# Mutating an antibody Fv against 6-carboxy-5,6,7,8-tetrahydropterin synthase

The target, 6-carboxy-5,6,7,8-tetrahydropterin synthase from Robiginitomaculaceae: MAAYLEIEKDFQFEAAHYFGHPDANDLFKHIHGHSFTGKVIVRGDAQSDKGWIRDLWKIETLVKEVVEPLDHSLLNNIEGLEQPALEQIAMWIFERLSLKLPGLICVEVGRPTCGERARYCVLPDSSVT

The starting Fv, numbered sequentially along each chain: VH: EVQLVESGGGLIQPGGSLRLSCAASGFNMGSRYMSWVRQAPGKGLEWVSVIFMSGSTGYADSVKGRFTISRDNSKNTLYLQMSSLRAEDTAVYYCARGLATASDYWGQGTMVTVSS VL: DIQMTQSPFTLSASVGDRVTITCRASQSITSYINWYQQKPGKAPKLLIYASDRLQSGVPSRFSGSESGTDFTLTISSLQPEDFATYYCQQADYYGTTFGQGTKVEIK

Computed backbone of the complex, before any changes:
């Protein structure tokens, strides 16, 4: 088995969300604000002469670009996040990044004050299934 | 072995409709984004559409509102429903698998000809 | 709105030549570029991903590099099987764009 390296890039954002279909007259009572934290995990080939060393500024920039629309937002208003569970947020971020960020294998999103995390990963391709 | 096999191409009149299929084997289609890419005779490659693992979709401006990408994960099959076809839609249509930034597996293509 | 312009459009070269194909973005963007080879009547084949990573099974004579808005595919010593059309590809969060293609011909 060949060796590999992983880089994690942390991110955070502040956002509000709600679940279900709250009473329109009381919507503000159902909206919850949270600090969200997360990480992006990128895997590389340790034997490459470029190293695993992606340009960290590119990784950082791409993560910021994807996360920026989430910051200071009501997540439910974002296309694809109408039901913004942690796992849906992780998937949403993963999909946007997957078009531009080579080696992306996982996105994790959490609410640290609630002790909750969700992780969406696309495992390295295997010949099994 | 990853394989992608397109079908459903043919000759159609302008304004007509056609559905392309892409049968996948060797991987779970739901675990990747999938794309349609077309190539007019003697021309370069043109991206047409993408479907993400979540079911979210994207389209090139030239086909938006006329084409619909979809998939059936239980059949491991990708679809492109084309309507209001025009002569400029004449092309070989390729099904492609994406992971990260690149399309690493392509089908053989299916020819769509839109002509009176 | 980002366009990828390839140059040259057509390139004549001999076996053994060093060949360089350039793909230029219309504006400075954060991006990785992929390179594809296509032979007549065949589907494209991925050669280079992430601007400079060699796809599995691709000969080491192929290499990629980037500098600013310029992205380069180099074939260090052209072989008979390398006569083909080459496309660069840039992806964005909203879709993807291919360059116009570069045909590499004998002579």
């Amino acid at each position: 088995m060949a060796a590999y390296l992983e880089i994690e890039k942390d991110f955070q954002f502040e956002a509000a969300h709600y679940f279900g279909h709250p009473d329109a007259n009381d919507l503000f009572k159902h909206i919850h604000g949270h600090s969200f934290t997360g990480k992006v995990i990128v895997r590389g080939d340790a034997q490459s002469d470029k190293g695993w060393i992606r340009d960290l500024w590119k990784i950082e920039t791409l993560v910021k670009e994807v996360v920026e629309p989430l910051d200071h937002s009501l997540l439910n208003n974002i296309e694809g996040l109408e039901q913004p569970a942690l796992e849906q947020i992780a998937m949403w971020i993963f999909e946007r990044l997957s078009l531009k960020l080579p080696g992306l294998i996982c996105v994790e999103v959490g609410r640290p004050t609630c002790g909750e995390r969700a992780r969406y990963c696309v495992l390295p391709d295997s010949s099994v299934t | 072995e990853v394989q992608l096999v397109e079908s459903g191409g043919g000759l159609i009149q302008p304004g007509g409709s056609l559905r392309l299929s892409c049968a996948a084997s060797g991987f779970n289609m739901g675990s990747r984004y999938m794309s349609w890419v077309r190539q007019a005779p003697g021309k370069g490659l043109e991206w047409v559409s993408v479907i993400f693992m979540s079911g979210s979709t994207g389209y090139a401006d030239s086909v938006k509102g006329r084409f619909t990408i979809s998939r059936d994960n239980s059949k491991n099959t990708l679809y492109l429903q084309m309507s209001s076809l025009r002569a400029e839609d004449t092309a070989v249509y390729y099904c492609a698998r994406g992971l990260a930034t690149a399309s690493d597996y392509w089908g053989q293509g299916t020819m769509v000809t839109v002509s009176s | 709105d980002i366009q990828m312009t390839q140059s040259p459009f057509t390139l004549s070269a001999s076996v053994g030549d060093r060949v360089t194909i350039t793909c230029r973005a219309s504006q400075s963007i954060t991006s990785y570029i992929n390179w594809y080879q296509q032979k007549p009547g065949k589907a494209p084949k991925l050669l280079i991903y992430a601007s400079d990573r060699l796809q599995s099974g691709v000969p080491s004579r192929f290499s990629g590099s980037e500098s600013g808005t310029d992205f380069t595919l180099t074939i260090s010593s052209l072989q008979p099987e390398d006569f083909a059309t080459y496309y660069c590809q840039q992806a964005d969060y909203y879709g993807t764009t291919f360059g116009q293609g570069t045909k590499v011909e004998i002579k």

All structures and binding effects here are inferred by computation, not observed in experiments.

## VH R32Y, F52Y, S54Y and VL R53Y

VH Arg32 pairs with target Asp125, VH Phe52 meets target Glu95 and Leu99, VH Ser54 hydrogen-bonds to that glutamate, and VL Arg53 lies near the like-charged target Arg54. What happens when all four become tyrosine?

The mutant severely underperforms in silico, and the starting design remains the parent sequence. No reliable binding arrangement emerges. Crowding around target Glu95 is possible, but no single mutation can be blamed.

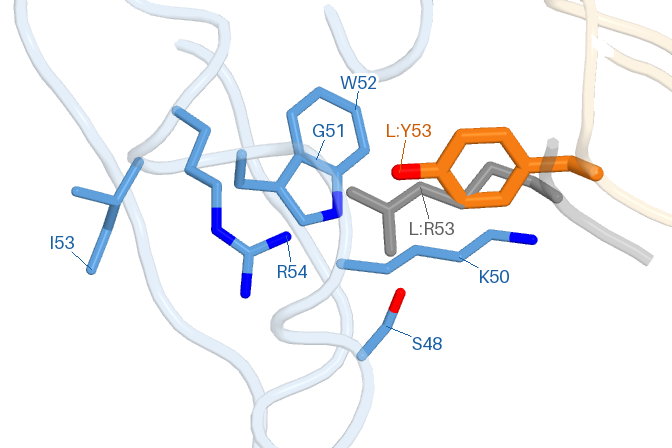
VL R53Y with target Lys50, Trp52 and Arg54, showing the old side chain in gray, the new in orange and the target in blue. These views use one predicted model apiece and draw its polar contacts as dashes; the description keeps to bonds found in a majority of the models.

## VL S51T

VL Ser51 has no stable target contact. Does an added methyl group matter?

Predicted binding is essentially unchanged, so the parent sequence stays. Threonine is equally disengaged, which probably explains this, although VL Arg53 gains contact with target Trp52.

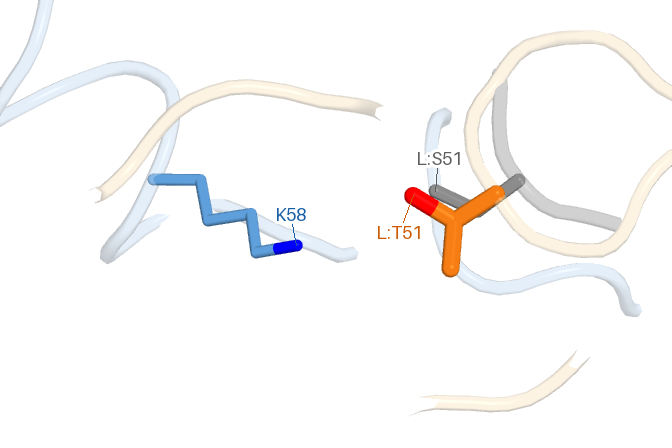
VL S51T with target Lys58.

## VL A91N and Y93F

VL Ala91 touches target Leu99. VL Tyr93 rests against target Glu65, Val66, Arg96 and Lys100, hydrogen-bonding to Glu65 and the Leu62 backbone. How does the Fv respond to gaining an amide and losing a hydroxyl?

The modelled interface improves, and both mutations enter the parent sequence. VL Asn91 hydrogen-bonds to the backbone of target Leu99, and its own backbone bonds to Lys100. VL Phe93 gives up the hydrogen bonds but keeps the packing and adds target Leu97. Either mutation could account for the gain.

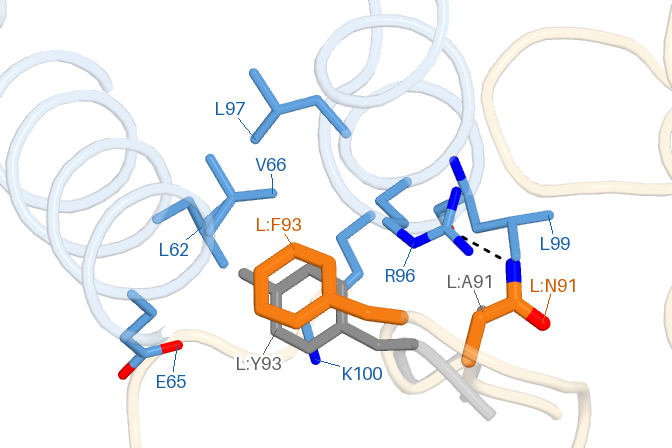
VL A91N and Y93F with target Glu65, Val66, Leu97, Leu99 and Lys100.

## VL N91T

VL Asn91 lies against target Leu99 and hydrogen-bonds to it and Lys100. What does threonine do here?

The calculation disfavors it, and asparagine stays. Threonine retains only the bond to the target Leu99 backbone. VL Asp92 gains a salt bridge to target Lys100, but VL Tyr32 loses its bond to target Asp55, which the like-charged VL Glu66 now approaches. The shorter, branched side chain probably seats the loop less well.

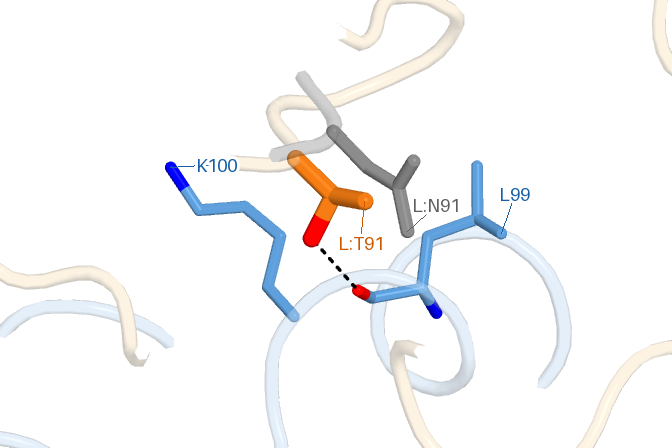
VL N91T with target Leu99 and Lys100.

## VH G58F

VH Gly58, in CDR-H2, makes no lasting target contact. What follows from placing an aromatic ring there?

Predicted binding is improved, and the parent sequence takes on G58F. The ring settles against helical target residues Arg96 and Leu99. Covering their hydrocarbon portions apparently outweighs a lost contact between VL Ile29 and target Trp57.

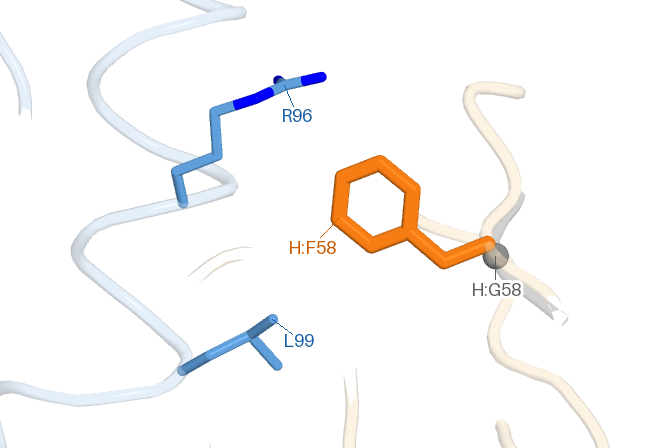
VH G58F with target Arg96 and Leu99.

## VL T30R and Y32G

In CDR-L1, VL Thr30 contacts target Trp57, Thr61 and Leu62, while VL Tyr32 hydrogen-bonds to target Asp55 and leans on Lys58 and Pro102. How do arginine and glycine compare?

The pair is predicted to be very harmful and is dropped. The Fv cannot be placed with confidence. Removing a well-connected ring and adding positive charge near target Lys58 are both plausible causes.

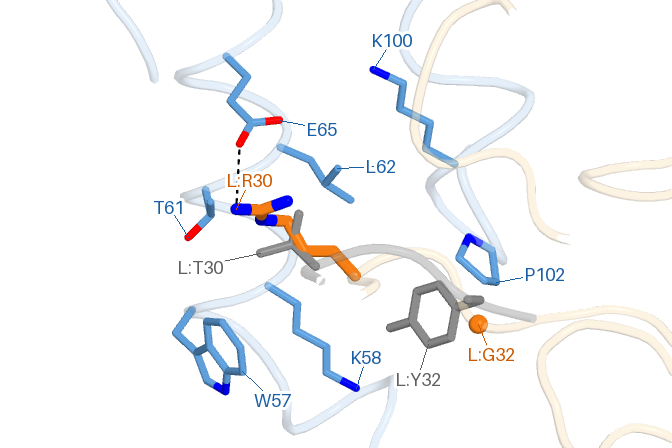
VL T30R and Y32G with target Trp57, Lys58, Thr61, Leu62 and Pro102.

## VH R32Y, S56N, L99N and VL R53K

VH Ser56 hydrogen-bonds to target Glu95, and VL Arg53 grazes target Ser48 and Gly51. VH Arg32 and Leu99 have no steady partners in this parent sequence. What is the combined effect?

The set is predicted to be harmless but brings no clear gain, so it is not kept. VH Tyr32 hydrogen-bonds to target Asp125, and VH Asn56 preserves the Glu95 bond while adding packing. VH Asn99 and VL Lys53 stay unengaged. Extra contacts evidently need not yield a better prediction.

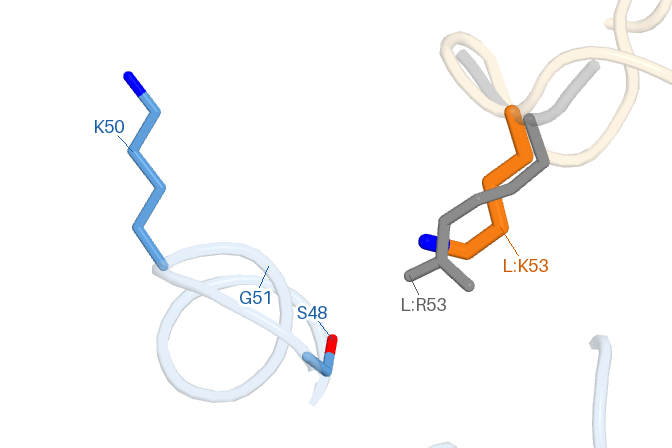
VL R53K with target Ser48, Lys50 and Gly51.

## VH F52I and L99R

VH Phe52 spans target Glu95 and Leu99, whereas VH Leu99 holds no stable contact. How do isoleucine and arginine fare in their places?

The modelled interface deteriorates, and neither is retained. VH Ile52 reaches only target Glu95, and VH Arg99 finds no partner. Despite some gains nearby, VH Phe58 loses target Arg96, and VL Asn91 its bond to target Lys100. The missing ring is a reasonable suspect, though the new charge may contribute.

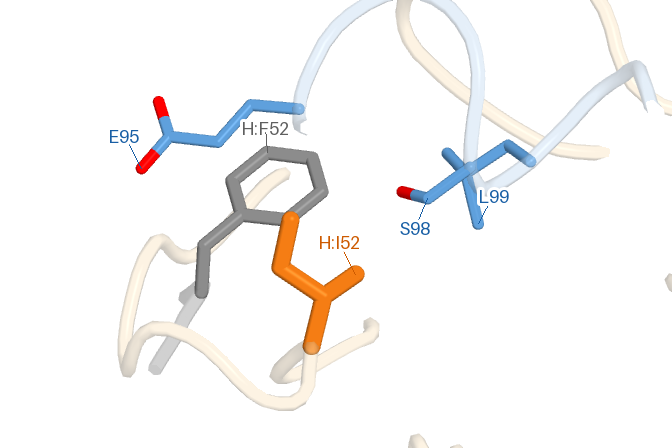
VH F52I with target Glu95, Ser98 and Leu99.

## VH R32Y, Y33T, T101A and VL F93I

VH Arg32 is unpaired, VH Tyr33 brushes target Ser98, and VH Thr101 lies along target Leu99 through Pro102. VL Phe93 contacts target Leu62, Glu65, Val66, Arg96, Leu97 and Lys100. Where do these four mutations lead?

Predicted binding is reduced, leaving the parent sequence in place. VH Ala101 and VL Ile93 keep only target Lys100, VH Thr33 disengages, and VH Tyr32 just skims target Asp125. The smaller side chains probably leave too much surface uncovered.

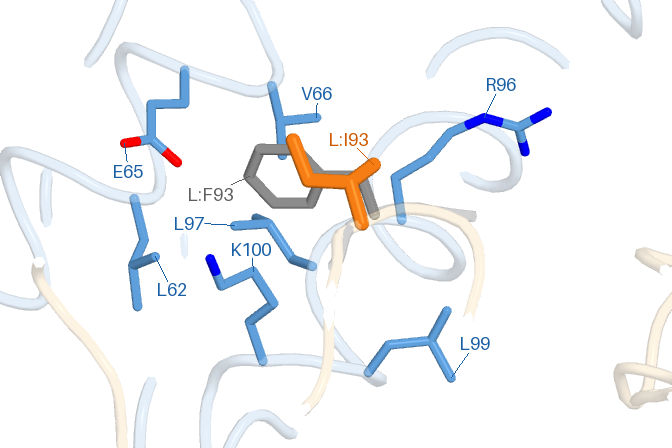
VL F93I with target Leu62, Val66, Leu97 and Lys100.

## VH R97Q and VL F93L

VH Arg97 has no steady target contact, while VL Phe93 bridges the target helices carrying Val66 and Leu97. What comes of glutamine and leucine?

The calculation strongly disfavors this mutant, and it is discarded. VL Leu93 makes only glancing contacts, VL Tyr32 loses its bond to target Asp55, and VL Asp52 loses a salt bridge to target Lys50. As with isoleucine, an aliphatic side chain seems a poor substitute for the flat ring. VH Gln97 remains out of contact but could alter the shape of CDR-H3.

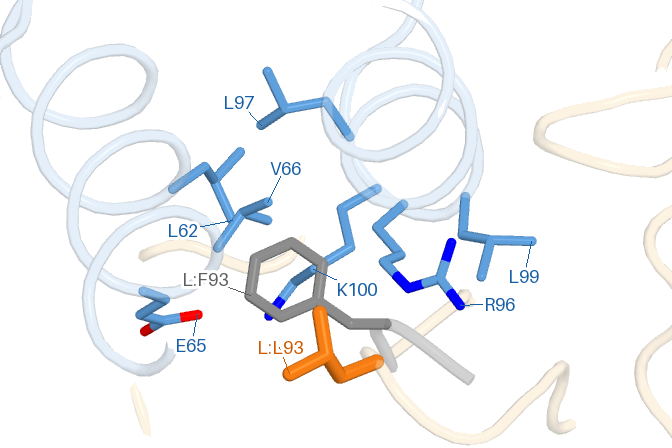
VL F93L with target Val66, Arg96, Leu99 and Lys100.

## VH F58Q, D104V and VL Y32R, N91E

VH Phe58 covers target Arg96 and Leu99, and VH Asp104 has no stable target partner. VL Tyr32 engages target Asp55, Lys58 and Pro102, while VL Asn91 bonds to target Leu99 and Lys100. How does this combination perform?

It underperforms badly in silico and is set aside. No dependable complex is predicted. Two contacting rings disappear, and glutamate cannot donate a side-chain hydrogen bond as asparagine can, but these possible costs cannot be separated.

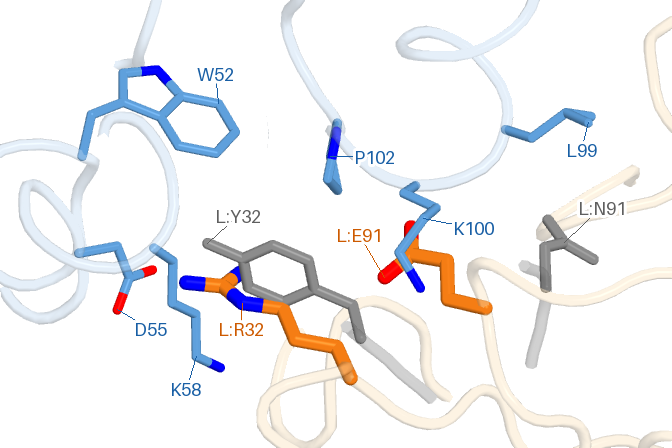
VL Y32R and N91E, overlaid on the parent sequence's pose, with target Asp55, Lys58, Leu99 and Lys100.

## VH N28T and VL Y94T

VH Asn28 lacks a steady contact, and VL Tyr94 only brushes target Leu99. What do two threonines do?

This mutant outperforms the parent sequence in silico and replaces it. VH Thr28 remains unengaged, VL Thr94 lightly touches target Arg96 and Leu99, and VL Ile29 regains target Trp57. These modest shifts do not clearly explain the gain.

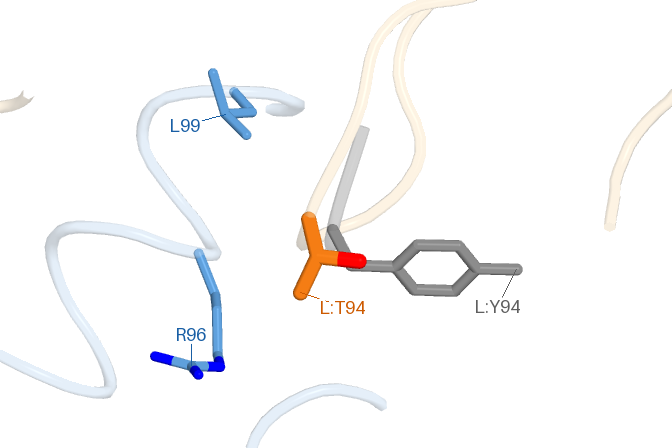
VL Y94T with target Arg96 and Leu99.

## VH G30S

VH Gly30, in CDR-H1, has no lasting contact with the target. Does serine make a difference?

Predicted binding stays about level, and glycine is retained. Serine also finds no partner, the likely reason, though VL Arg53 picks up target Lys50.

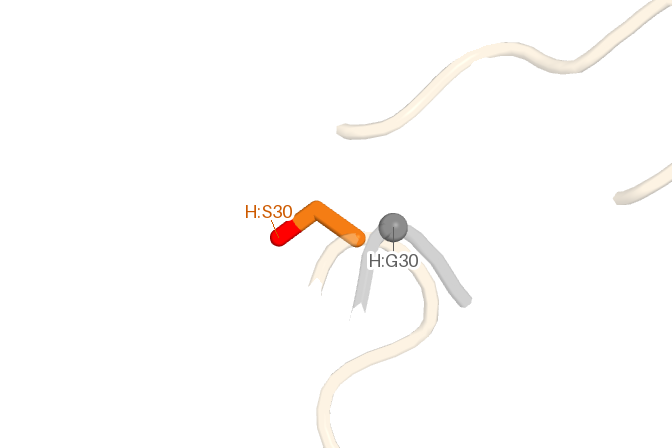
VH G30S, with no target residue near enough to draw.

## VH F58Q and VL T30S, D92Y, G95V

VH Phe58 rests on target Arg96 and Leu99, and VL Thr30 on target Trp57, Thr61 and Leu62. VL Asp92 and Gly95 skim target Leu99, with the aspartate also grazing Lys100. What results from changing all four?

The modelled interface deteriorates sharply, so the parent sequence stands. VL Tyr92 hydrogen-bonds to target Glu65, but VL Phe93 loses that residue and Leu62, suggesting competition between the rings. VH Gln58 hardly makes contact, VL Ser30 meets only target Lys58 and Thr61, and VL Val95 disengages. Lost hydrophobic packing probably outweighs the polar gains.

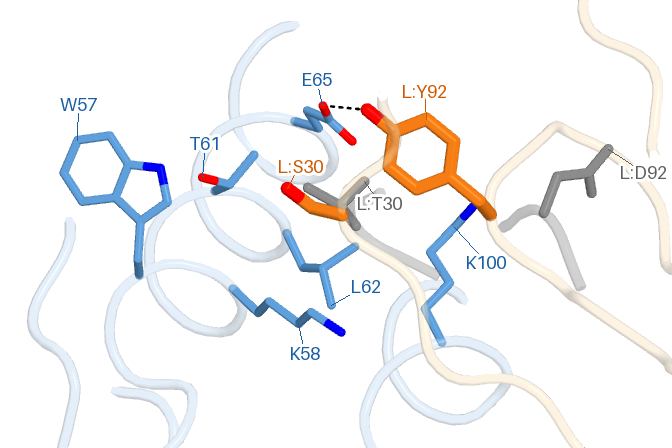
VL T30S and D92Y with target Trp57, Thr61, Leu62, Glu65 and Lys100.

## VH L99Y

VH Leu99, in CDR-H3, now touches target Val128. How does tyrosine compare?

The calculation has no clear preference, and leucine stays. Tyrosine makes no stable contact, so the one with target Val128 appears dispensable.

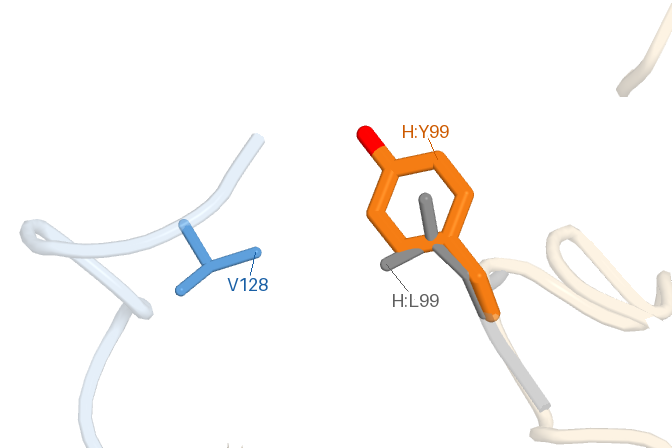
VH L99Y with target Val128.

## VH M29F, R32Y, M53I and A100N

VH Met29 has no steady partner, and VH Arg32 again forms a salt bridge with target Asp125. VH Met53 touches target Val122, and VH Ala100 target Pro102. What do these mutations do together?

They are predicted to be helpful and are all carried forward. VH Asn100 keeps target Pro102 and adds a hydrogen bond to the Gly103 backbone. VH Tyr32 lies against target Asp125, which now hydrogen-bonds with VH Thr28. VH Ile53 keeps target Val122, and VH Phe29 stays out of contact. The new hydrogen bonds may explain the gain, but no mutation is isolated.

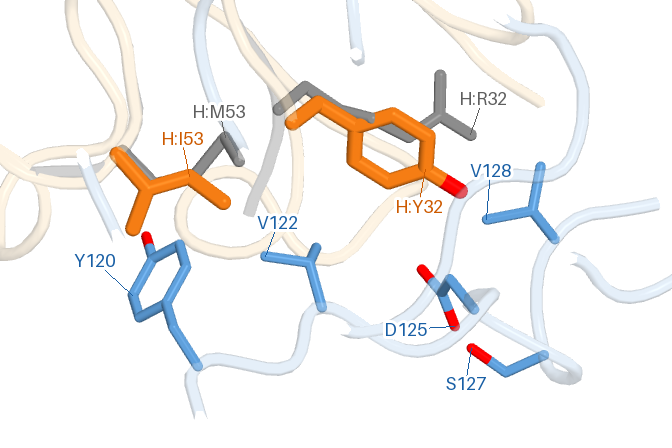
VH R32Y and M53I with target Tyr120, Val122 and Asp125.

## The resulting Fv

This last mutant is the best overall, with a confidently modelled interface and predicted binding far better than at the start. It carries VH N28T, M29F, R32Y, M53I, G58F and A100N, plus VL A91N, Y93F and Y94T.

Its sequence: VH: EVQLVESGGGLIQPGGSLRLSCAASGFTFGSYYMSWVRQAPGKGLEWVSVIFISGSTFYADSVKGRFTISRDNSKNTLYLQMSSLRAEDTAVYYCARGLNTASDYWGQGTMVTVSS VL: DIQMTQSPFTLSASVGDRVTITCRASQSITSYINWYQQKPGKAPKLLIYASDRLQSGVPSRFSGSESGTDFTLTISSLQPEDFATYYCQQNDFTGTTFGQGTKVEIK

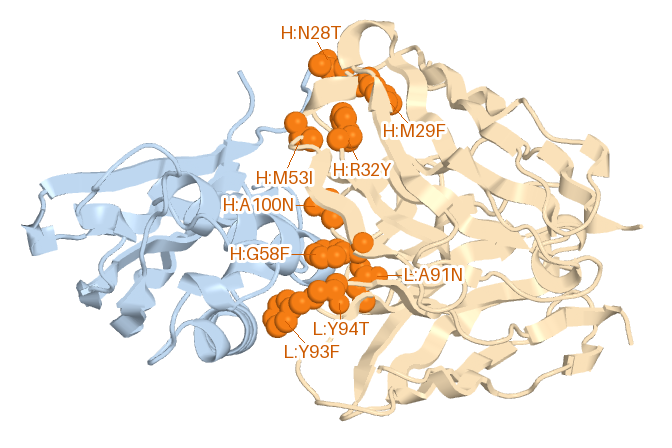
The final complex, with the target pale blue, the Fv pale orange and side chains that differ from the start as orange spheres.

## What the target wants

The predictions favor aromatic cover over the target helix from Glu95 to Lys100. VH Phe58 has the clearest support, having helped on its own. VH Phe52 lies beside it, and VL Phe93 bridges to the helix bearing target Val66. On the flanks, the favored designs keep VL Thr30 against target Thr61 and Leu62, and VL Tyr32 and VH Thr101 against target Pro102.

Compact polar side chains suit the exposed backbone and acidic groups. Asparagine is preferred over threonine at VL 91, by target Leu99. With less direct support, VH Asn100 serves target Gly103, VH Ser54 and Ser56 serve target Glu95, and VH Thr28 serves target Asp125.

Single mutations at VL 51, VH 30 and VH 99 make little predicted difference. The calculations argue against replacing the contacting rings with aliphatic or polar side chains, shrinking VL Thr30 or VH Thr101, and adding bulk beside VL Phe93, though these warnings all rest on combined mutations.